# Reading a Charged Strand Surface: A Minibinder Against a YhcH/YjgK/YiaL Family Protein

How does a small helical protein hold on to a surface that is greasy and charged at once? The target here is a YhcH/YjgK/YiaL family protein from the Terrabacteria group. Its site is built mostly from strands, where valine and tyrosine offer apolar patches. Glutamates and lysines sit among and around them, so a binder must cover the patches while matching charges of both signs. What follows is predicted, not measured: both the complexes and the verdicts on binding come from computation.

Target sequence: MIINKLSNAEQYYGISQRIEAGLKYLKNTDLEKLEIGKYEIDGKNIIAVVSEYETKDIEKGKWEAHKKHIDIQFVVSGKEKIGYAYINEMKESSEYDEEKDVVFLKGEGDMLLVNEGTFAIFAPEDVHMPTINAGNRNHVKKVVVKILV

Starting binder sequence: MTLQERFLQMTPEEKERYFGQHVRFYKQMLDDMSDVSDEAYRKYDEFARIQAEYAAVVKAGGEPSPELEARYDAAYAVFLEEQQAVLDDYLR

Predicted complex (target, then binder):
Amino acid sequence: MIINKLSNAEQYYGISQRIEAGLKYLKNTDLEKLEIGKYEIDGKNIIAVVSEYETKDIEKGKWEAHKKHIDIQFVVSGKEKIGYAYINEMKESSEYDEEKDVVFLKGEGDMLLVNEGTFAIFAPEDVHMPTINAGNRNHVKKVVVKILV
Amino acid sequence: MTLQERFLQMTPEEKERYFGQHVRFYKQMLDDMSDVSDEAYRKYDEFARIQAEYAAVVKAGGEPSPELEARYDAAYAVFLEEQQAVLDDYLR
Repeated sequence: MIINKLSNAEQYYGISQRIEAGLKYLKNTDLEKLEIGKYEIDGKNIIAVVSEYETKDIEKGKWEAHKKHIDIQFVVSGKEKIGYAYINEMKESSEYDEEKDVVFLKGEGDMLLVNEGTFAIFAPEDVHMPTINAGNRNHVKKVVVKILV
Repeated sequence: MTLQERFLQMTPEEKERYFGQHVRFYKQMLDDMSDVSDEAYRKYDEFARIQAEYAAVVKAGGEPSPELEARYDAAYAVFLEEQQAVLDDYLR
């Protein structure tokens, strides 16, 4: 798992060409003006999903992981907490859904504050619980870049 | 401030753009997902109808009537609840 400010994204370009492309998309796009929706950066290999929502109580959160995708989750405006845990410290609580590329887990993890201008990278071994209240309920604009592994 | 409170402060033009893009994305999410119920598509149809009625007035340079404004605001409130559930599933 990686968490940093978008202004520092260049230090992570060397991980892979697809991560570099995803981070450059975030850096070079006027995300505040970009309409909500799905955007193909590189066909289905790299997709950006732009959304807006209110954050939720932790009791409504679900621990999840993806086997076929890396997530770059970027907060355009607002703030949220994202839970993080290493997959070996968690127990699967659902069957893997191949169509949605998701499995749900149970266990304990750490809650990370993700402010405006911050991205987090979740690999398949990174269990996460996104969209959680950071104190009060917040309005958030987010971009999730989904990268096929 | 809640999403509903922010919406109520928008001009008719801002409301039309904002809710319109959300209704379009809601449809895209339903189309991309499997096992979507007929009820979800019927709710989309309801949102799309009120969106089209509101857009027709705004794009013609008119002012929505108080009755149309009230219906549009109420539709957005219902939409927030419906959209949140679909969005959580779609972003996974």

The binder is a 92-residue helical minibinder. In the starting model, its helix 2 runs along the target's E35, I36, G37 and K38, while helix 4 covers V49, S51 and Y53. Helix 1 reaches E54 and H139. Each round changes the current lead, and a variant replaces that lead only if it ranks higher.

## The strand face and its rim

The first round makes one substitution, L87H, in the binder's helix 4. It is predicted to impair binding, and the current lead stays. L87 lies against the target's S51 and Y53. H87 keeps both contacts and adds a hydrogen bond to S51, so the loss is not one of reach. A likely reason is that histidine is more polar than leucine and suits the apolar side of this contact less well.

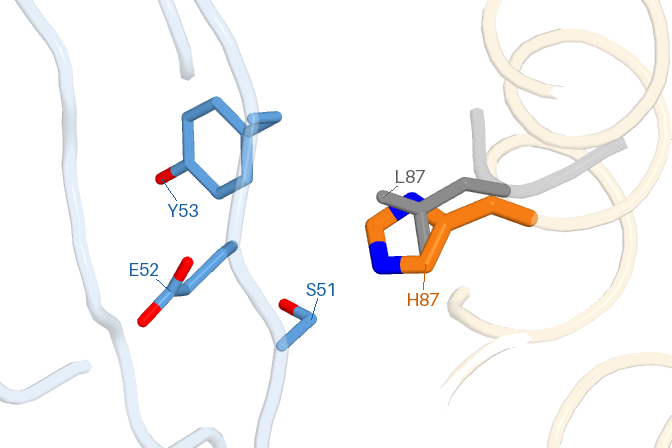
L87H, with the old leucine in gray, the new histidine in orange and the target's S51, E52 and Y53 in blue. Each close-up shows one of several predicted models, with close polar atoms joined by dashes; some don't hold up in repeat predictions, and the text doesn't count them.

The next round pairs F25Y, in helix 2, with Q84F, in helix 4. The pair comes out behind in the prediction and is dropped. In the lead, F25 rests against the target's I36 and G37, while Q84 only grazes Y53 and E54. The variant's modelled placement is too uncertain to read new contacts from. The hydroxyl that tyrosine brings to an apolar contact may be a cost, but the two changes cannot be separated.

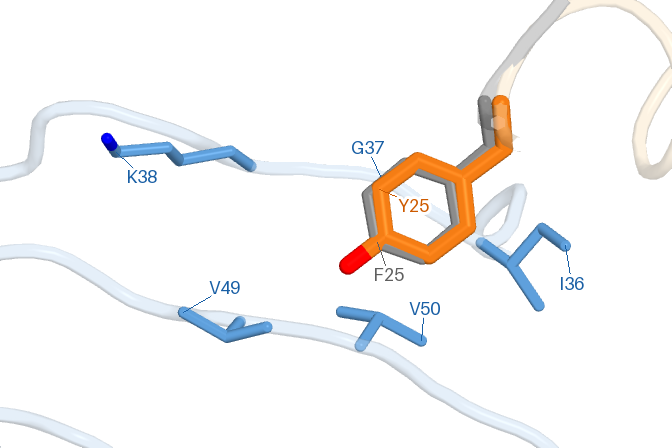
F25Y beside the target's I36, G37, K38, V49 and V50.

Further along helix 2, Q28R and D32S are made together. The double variant ranks far lower, and the lead is unchanged. Before the change, D32 forms a salt bridge with the target's K38, and Q28 makes only slight contact with G37 and K38. Again the variant's pose is not reliable enough to interpret. Charge offers a plausible reason: serine cannot pair with K38, and the new arginine adds positive charge near that lysine.

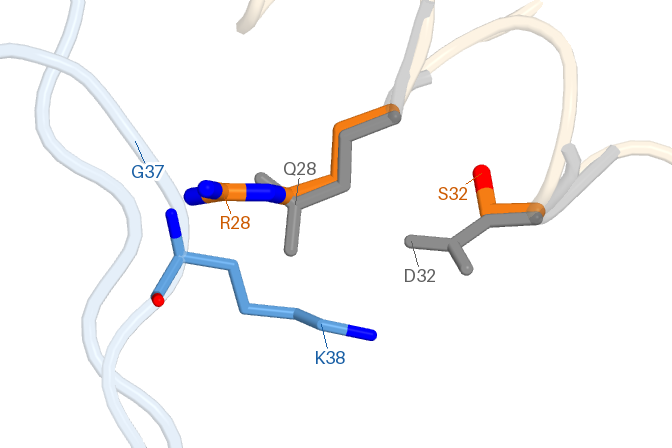
Q28R and D32S, laid onto the earlier design's pose, near the target's G37 and K38.

Position 84 now changes alone, with Q84R. This substitution is predicted to improve binding and becomes the current lead. Where glutamine hardly met the target, R84 hydrogen-bonds to the backbone of E54 and to T131. It also sits near K56, a like charge that should count against it. Elsewhere, F25 now reaches V49 and R92 lies against E64, while R6 loses its hydrogen bond to H139. The longer arginine probably helps by reaching polar groups that glutamine leaves unused.

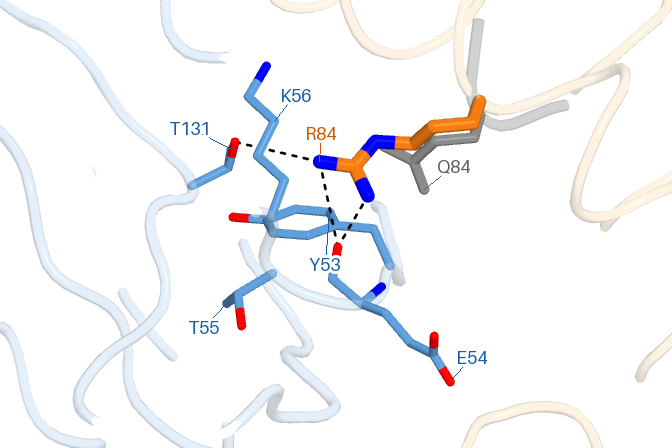
Q84R among the target's Y53, E54, T55, K56 and T131.

## Positions away from the target

M33Q, in a loop, and D45E, in helix 3, form the next pair. Together they rank lower, and the lead is kept. Neither position has a lasting contact with the target before or after the change, so the interface does not explain the result.

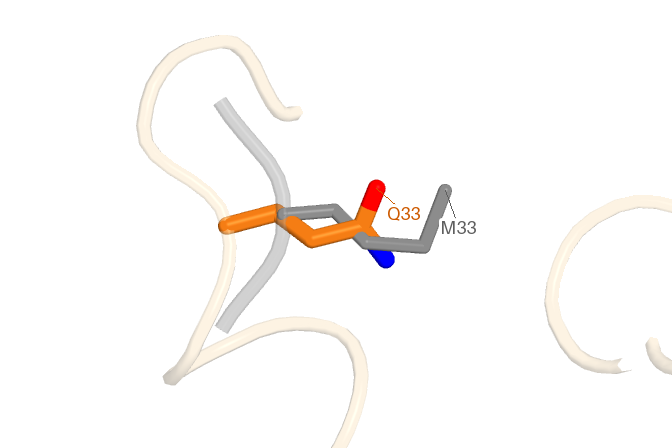
M33Q, with no target residue close enough to be drawn.

Three more substitutions follow as a set: E13Q in helix 2, with Y76F and E81I in helix 4. The triple variant comes out ahead in the prediction, and all three changes are carried forward. None of these side chains meets the target in either version. The cause may lie within the binder itself, but the contacts cannot show it, nor say which change matters.

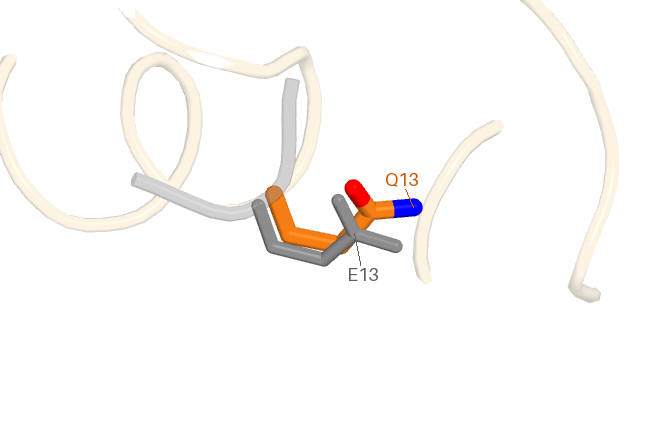
E13Q, with no target residue close enough to be drawn.

## The C-terminal end and the charged edge

The next round joins F25L, in helix 2, to R92F, at the binder's C-terminus. The pair is predicted to be tolerated, with no real change in rank, so the lead stays. L25 keeps the contacts with I36, G37 and V49 and adds S51. R92 had a salt bridge with E64, contacts with V102 and F104, and a backbone hydrogen bond to K146. F92 gives these up and settles against Y53, P130, T131, K142 and V144, with backbone hydrogen bonds to H66, Q73 and H128. The new packing may offset the lost charge pairing, although R24 also loses its salt bridge with E35.

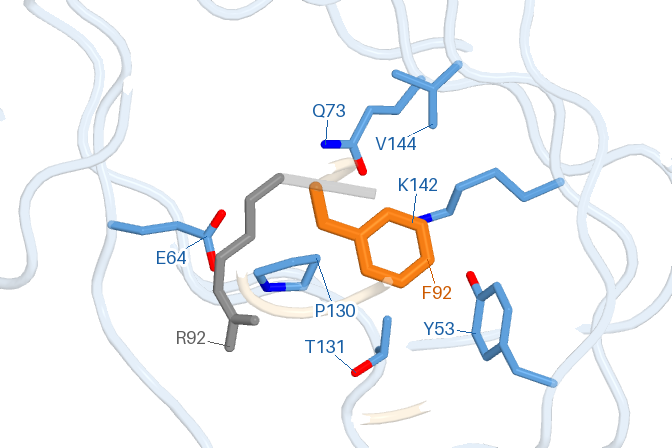
R92F near the target's Y53, E64, Q73, P130, T131, K142 and V144.

R6L, in helix 1, is then combined with R92K. The pair is predicted to diminish binding, and the lead remains. L6 still touches H139, as R6 does. K92 keeps its contacts with V102 and F104 but loses the salt bridge with E64 and the backbone hydrogen bond to K146. That loss is not a sufficient reason, because R92F gives up the same two interactions without falling behind. The contacts leave this result unexplained.

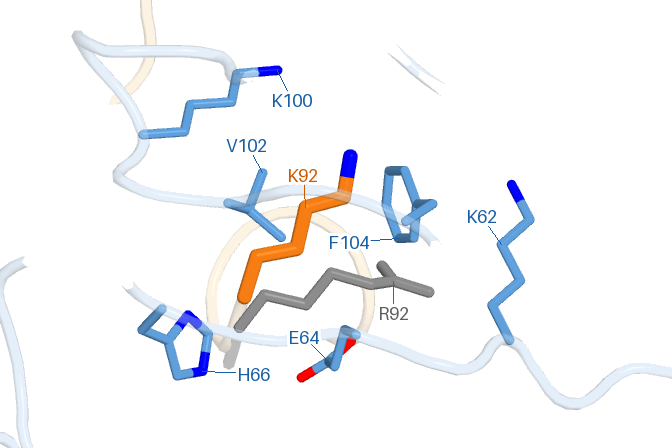
R92K near the target's K62, E64, H66, K100, V102 and F104.

Position 6 changes again in the next round, as R6E, alongside D88E in helix 4. This variant ranks level with the lead and does not replace it. R6 only rests against H139. E6 keeps that contact, hydrogen-bonds to the same histidine and forms a salt bridge with R137. E88 preserves the salt bridge that D88 makes with K56. Keeping the negative charge at 88 fits a result without a clear loss, yet the added contacts at position 6 bring no visible gain.

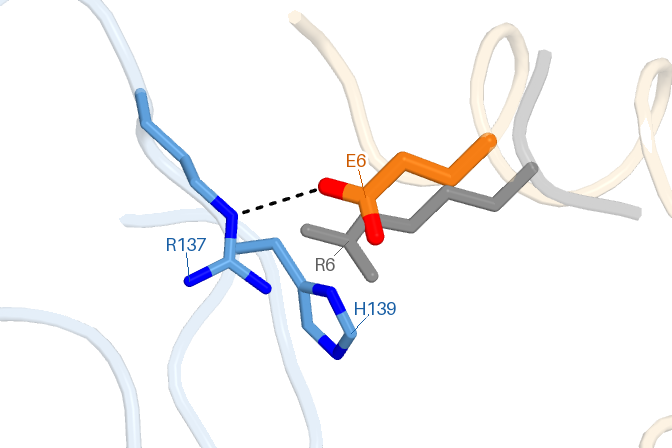
R6E with the target's R137 and H139.

Q21S, in helix 2, and D88L, in helix 4, come next. Together they are predicted to impair binding, and the lead is retained. Q21 lies against both E35 and I36, whereas the shorter S21 keeps only E35. L88 has no lasting contact with the target, so the salt bridge to K56 is gone. An uncharged leucine cannot replace that pairing, which is a plausible part of the loss, but the smaller side chain at 21 may share in it.

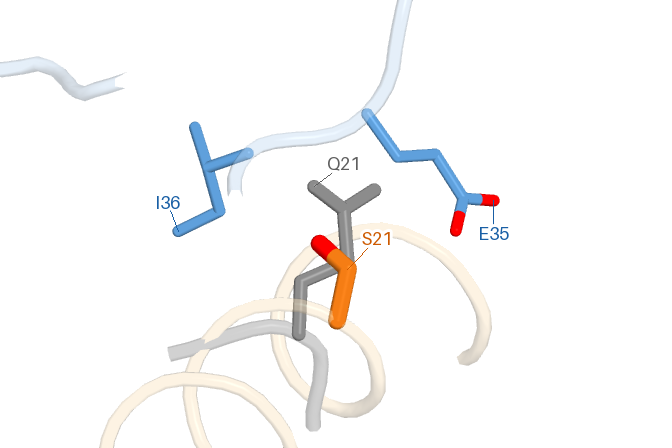
Q21S beside the target's E35 and I36.

## The middle of the binding face

The following round makes Y18S, in helix 2, and A40S, in helix 3. The pair is predicted to boost binding and becomes the current lead. This is surprising at position 18 itself: Y18 hydrogen-bonds to E52 and lies against it, while S18 meets nothing. A40 is remote from the target, and so is S40. The gains appear in helix 1, where M1 and Q4 form backbone hydrogen bonds to H139 and E54, and L3 touches E52. These may compensate for the lost tyrosine contacts, but the model does not show which substitution is responsible.

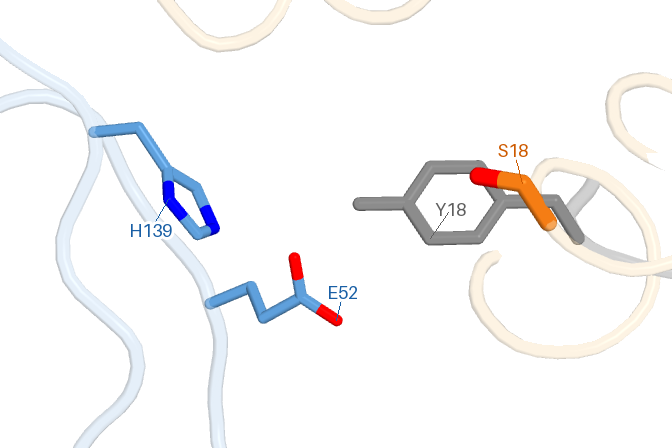
Y18S with the target's E52 and H139.

H22W, in helix 2, is paired with R84E, in helix 4. The double variant comes out behind in the prediction and is set aside. The larger W22 keeps H22's contact with I36 and adds E52. E84, by contrast, loses everything R84 had: the hydrogen bonds to the backbone of E54 and to T131, and the contact with K56. Leaving position 84 without a lasting contact is a likely reason, though the tryptophan cannot be cleared. The backbone hydrogen bonds of M1 and Q4 vanish as well.

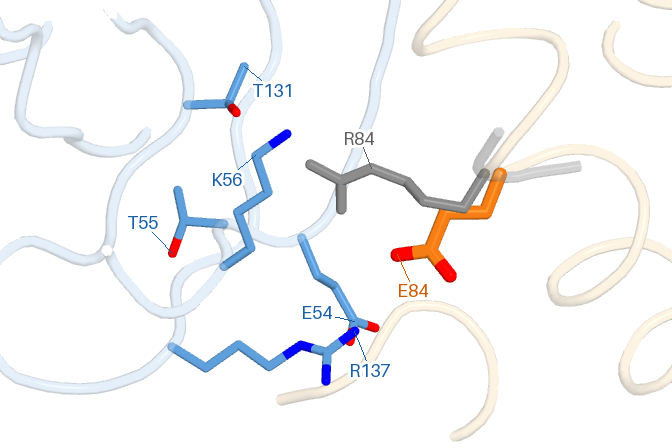
R84E near the target's E54, T55, K56, T131 and R137.

F25 is tested once more, as F25M, together with D35E in a loop. The result is a lower rank, and the lead does not change. F25 now covers I36, G37, V49 and S51. M25 keeps all of these except V49, and position 35 has no target contact in either version. The lost valine contact is a reasonable explanation, since F25L, which held its rank, kept it. The part played by D35E remains unknown.

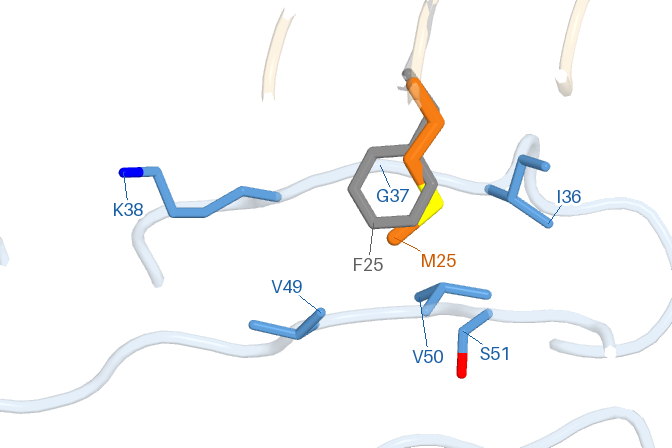
F25M beside the target's I36, G37, K38, V49, V50 and S51.

## Helix 1 and its neighbors

The next round changes both ends of the binder, with L3Y in helix 1 and R92S at the C-terminus. The pair is predicted to be advantageous and becomes the current lead. L3 touches E52, E54 and H139, and its backbone hydrogen-bonds to E54. Y3 keeps that backbone bond, rests against E52, Y53 and H139, and adds a hydrogen bond to E52. S92 keeps only F104, giving up the salt bridge with E64. Tyrosine probably suits this mixed spot because its ring can pack while its hydroxyl meets a polar partner. Any benefit from R92S cannot be told apart.

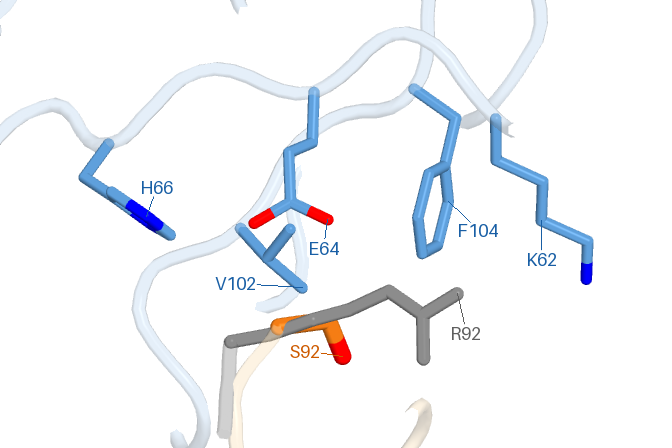
R92S near the target's K62, E64, H66, V102 and F104.

Y3L now restores leucine at position 3, in company with Q83E in helix 4. This combination is predicted to be damaging to binding, and the lead stands. L3 regains contact with E54 but has no hydrogen bond to E52. Q83 hydrogen-bonds to the backbone of E52, while E83 makes only slight contact with I36 and E52. Losing both hydrogen bonds to E52 is a likely reason, although the share of each change is unknown.

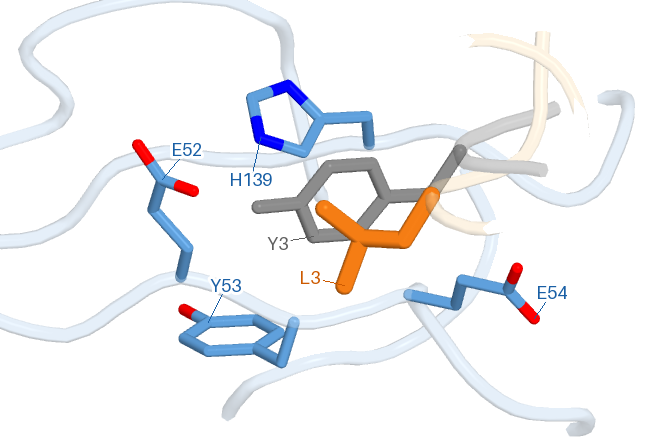
Y3L with the target's E52, Y53, E54 and H139.

Q21N, in helix 2, and R84I, in helix 4, are also made together. They leave the predicted rank about where it was, so the lead is kept. N21 still touches I36 but no longer E35. I84 gives up the hydrogen bond to the backbone of E54 and the contact with K56, and lies against Y53 instead. That apolar contact may offset the lost polar ones. Y3 also loses its hydrogen bond to E52, while S34 gains one to E99.

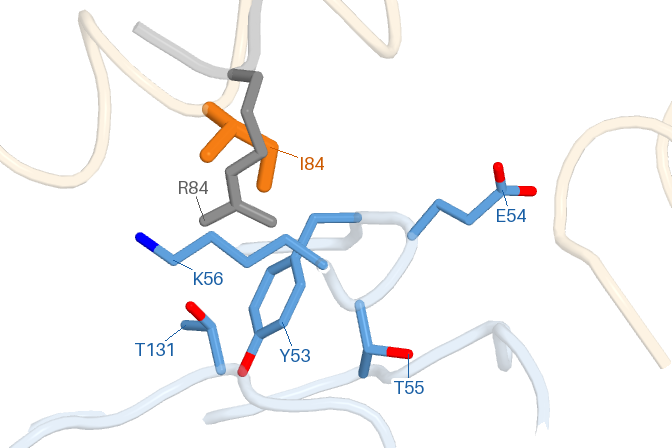
R84I among the target's Y53, E54, T55, K56 and T131.

The overall best is therefore the design that took on L3Y/R92S. It also carries Q84R, E13Q/Y76F/E81I and Y18S/A40S, and it is predicted to bind far better than the starting binder.

Final binder sequence: MTYQERFLQMTPQEKERSFGQHVRFYKQMLDDMSDVSDESYRKYDEFARIQAEYAAVVKAGGEPSPELEARYDAAFAVFLIEQRAVLDDYLS

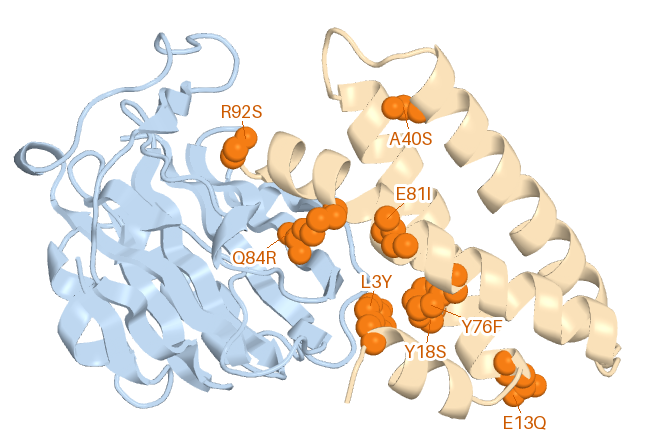
The whole final complex, with the target in pale blue, the binder in pale orange and the side chains that differ from the start as orange spheres.

## What this target wants from a binder

The predictions favor an apolar core facing the strands. Position 25 wants a side chain that covers I36, G37 and V49: phenylalanine serves, leucine is tolerated alongside R92F, and the methionine and tyrosine variants fall behind, each with a partner change. Position 87 wants leucine against S51 and Y53, and here histidine is tested alone.

Around that core, charges should be matched. An acid at 88 suits K56, with glutamate apparently as acceptable as aspartate. Aspartate at 32 faces K38, and the one variant without it falls far behind, though Q28R is also present. In the final model, R24 pairs with E35 and D89 with K100, but neither position is varied.

Near E52 and E54, side chains that combine reach with hydrogen bonding look useful. Arginine at 84 has the clearest support, because its gain over glutamine comes from a single substitution. Isoleucine is tolerated there with Q21N, while glutamate, tested with H22W, is best avoided. Tyrosine at 3 is favored over leucine in both directions of exchange, always with another change present. Glutamine at 83 contributes a hydrogen bond to the backbone of E52.

Some positions resist a simple rule. At 92, serine belongs to the best design, phenylalanine is tolerated and lysine falls behind, each in company. At 18, giving up a visible contact accompanies a gain. Changes far from the target also shift the predictions, so a contact count alone is a poor guide.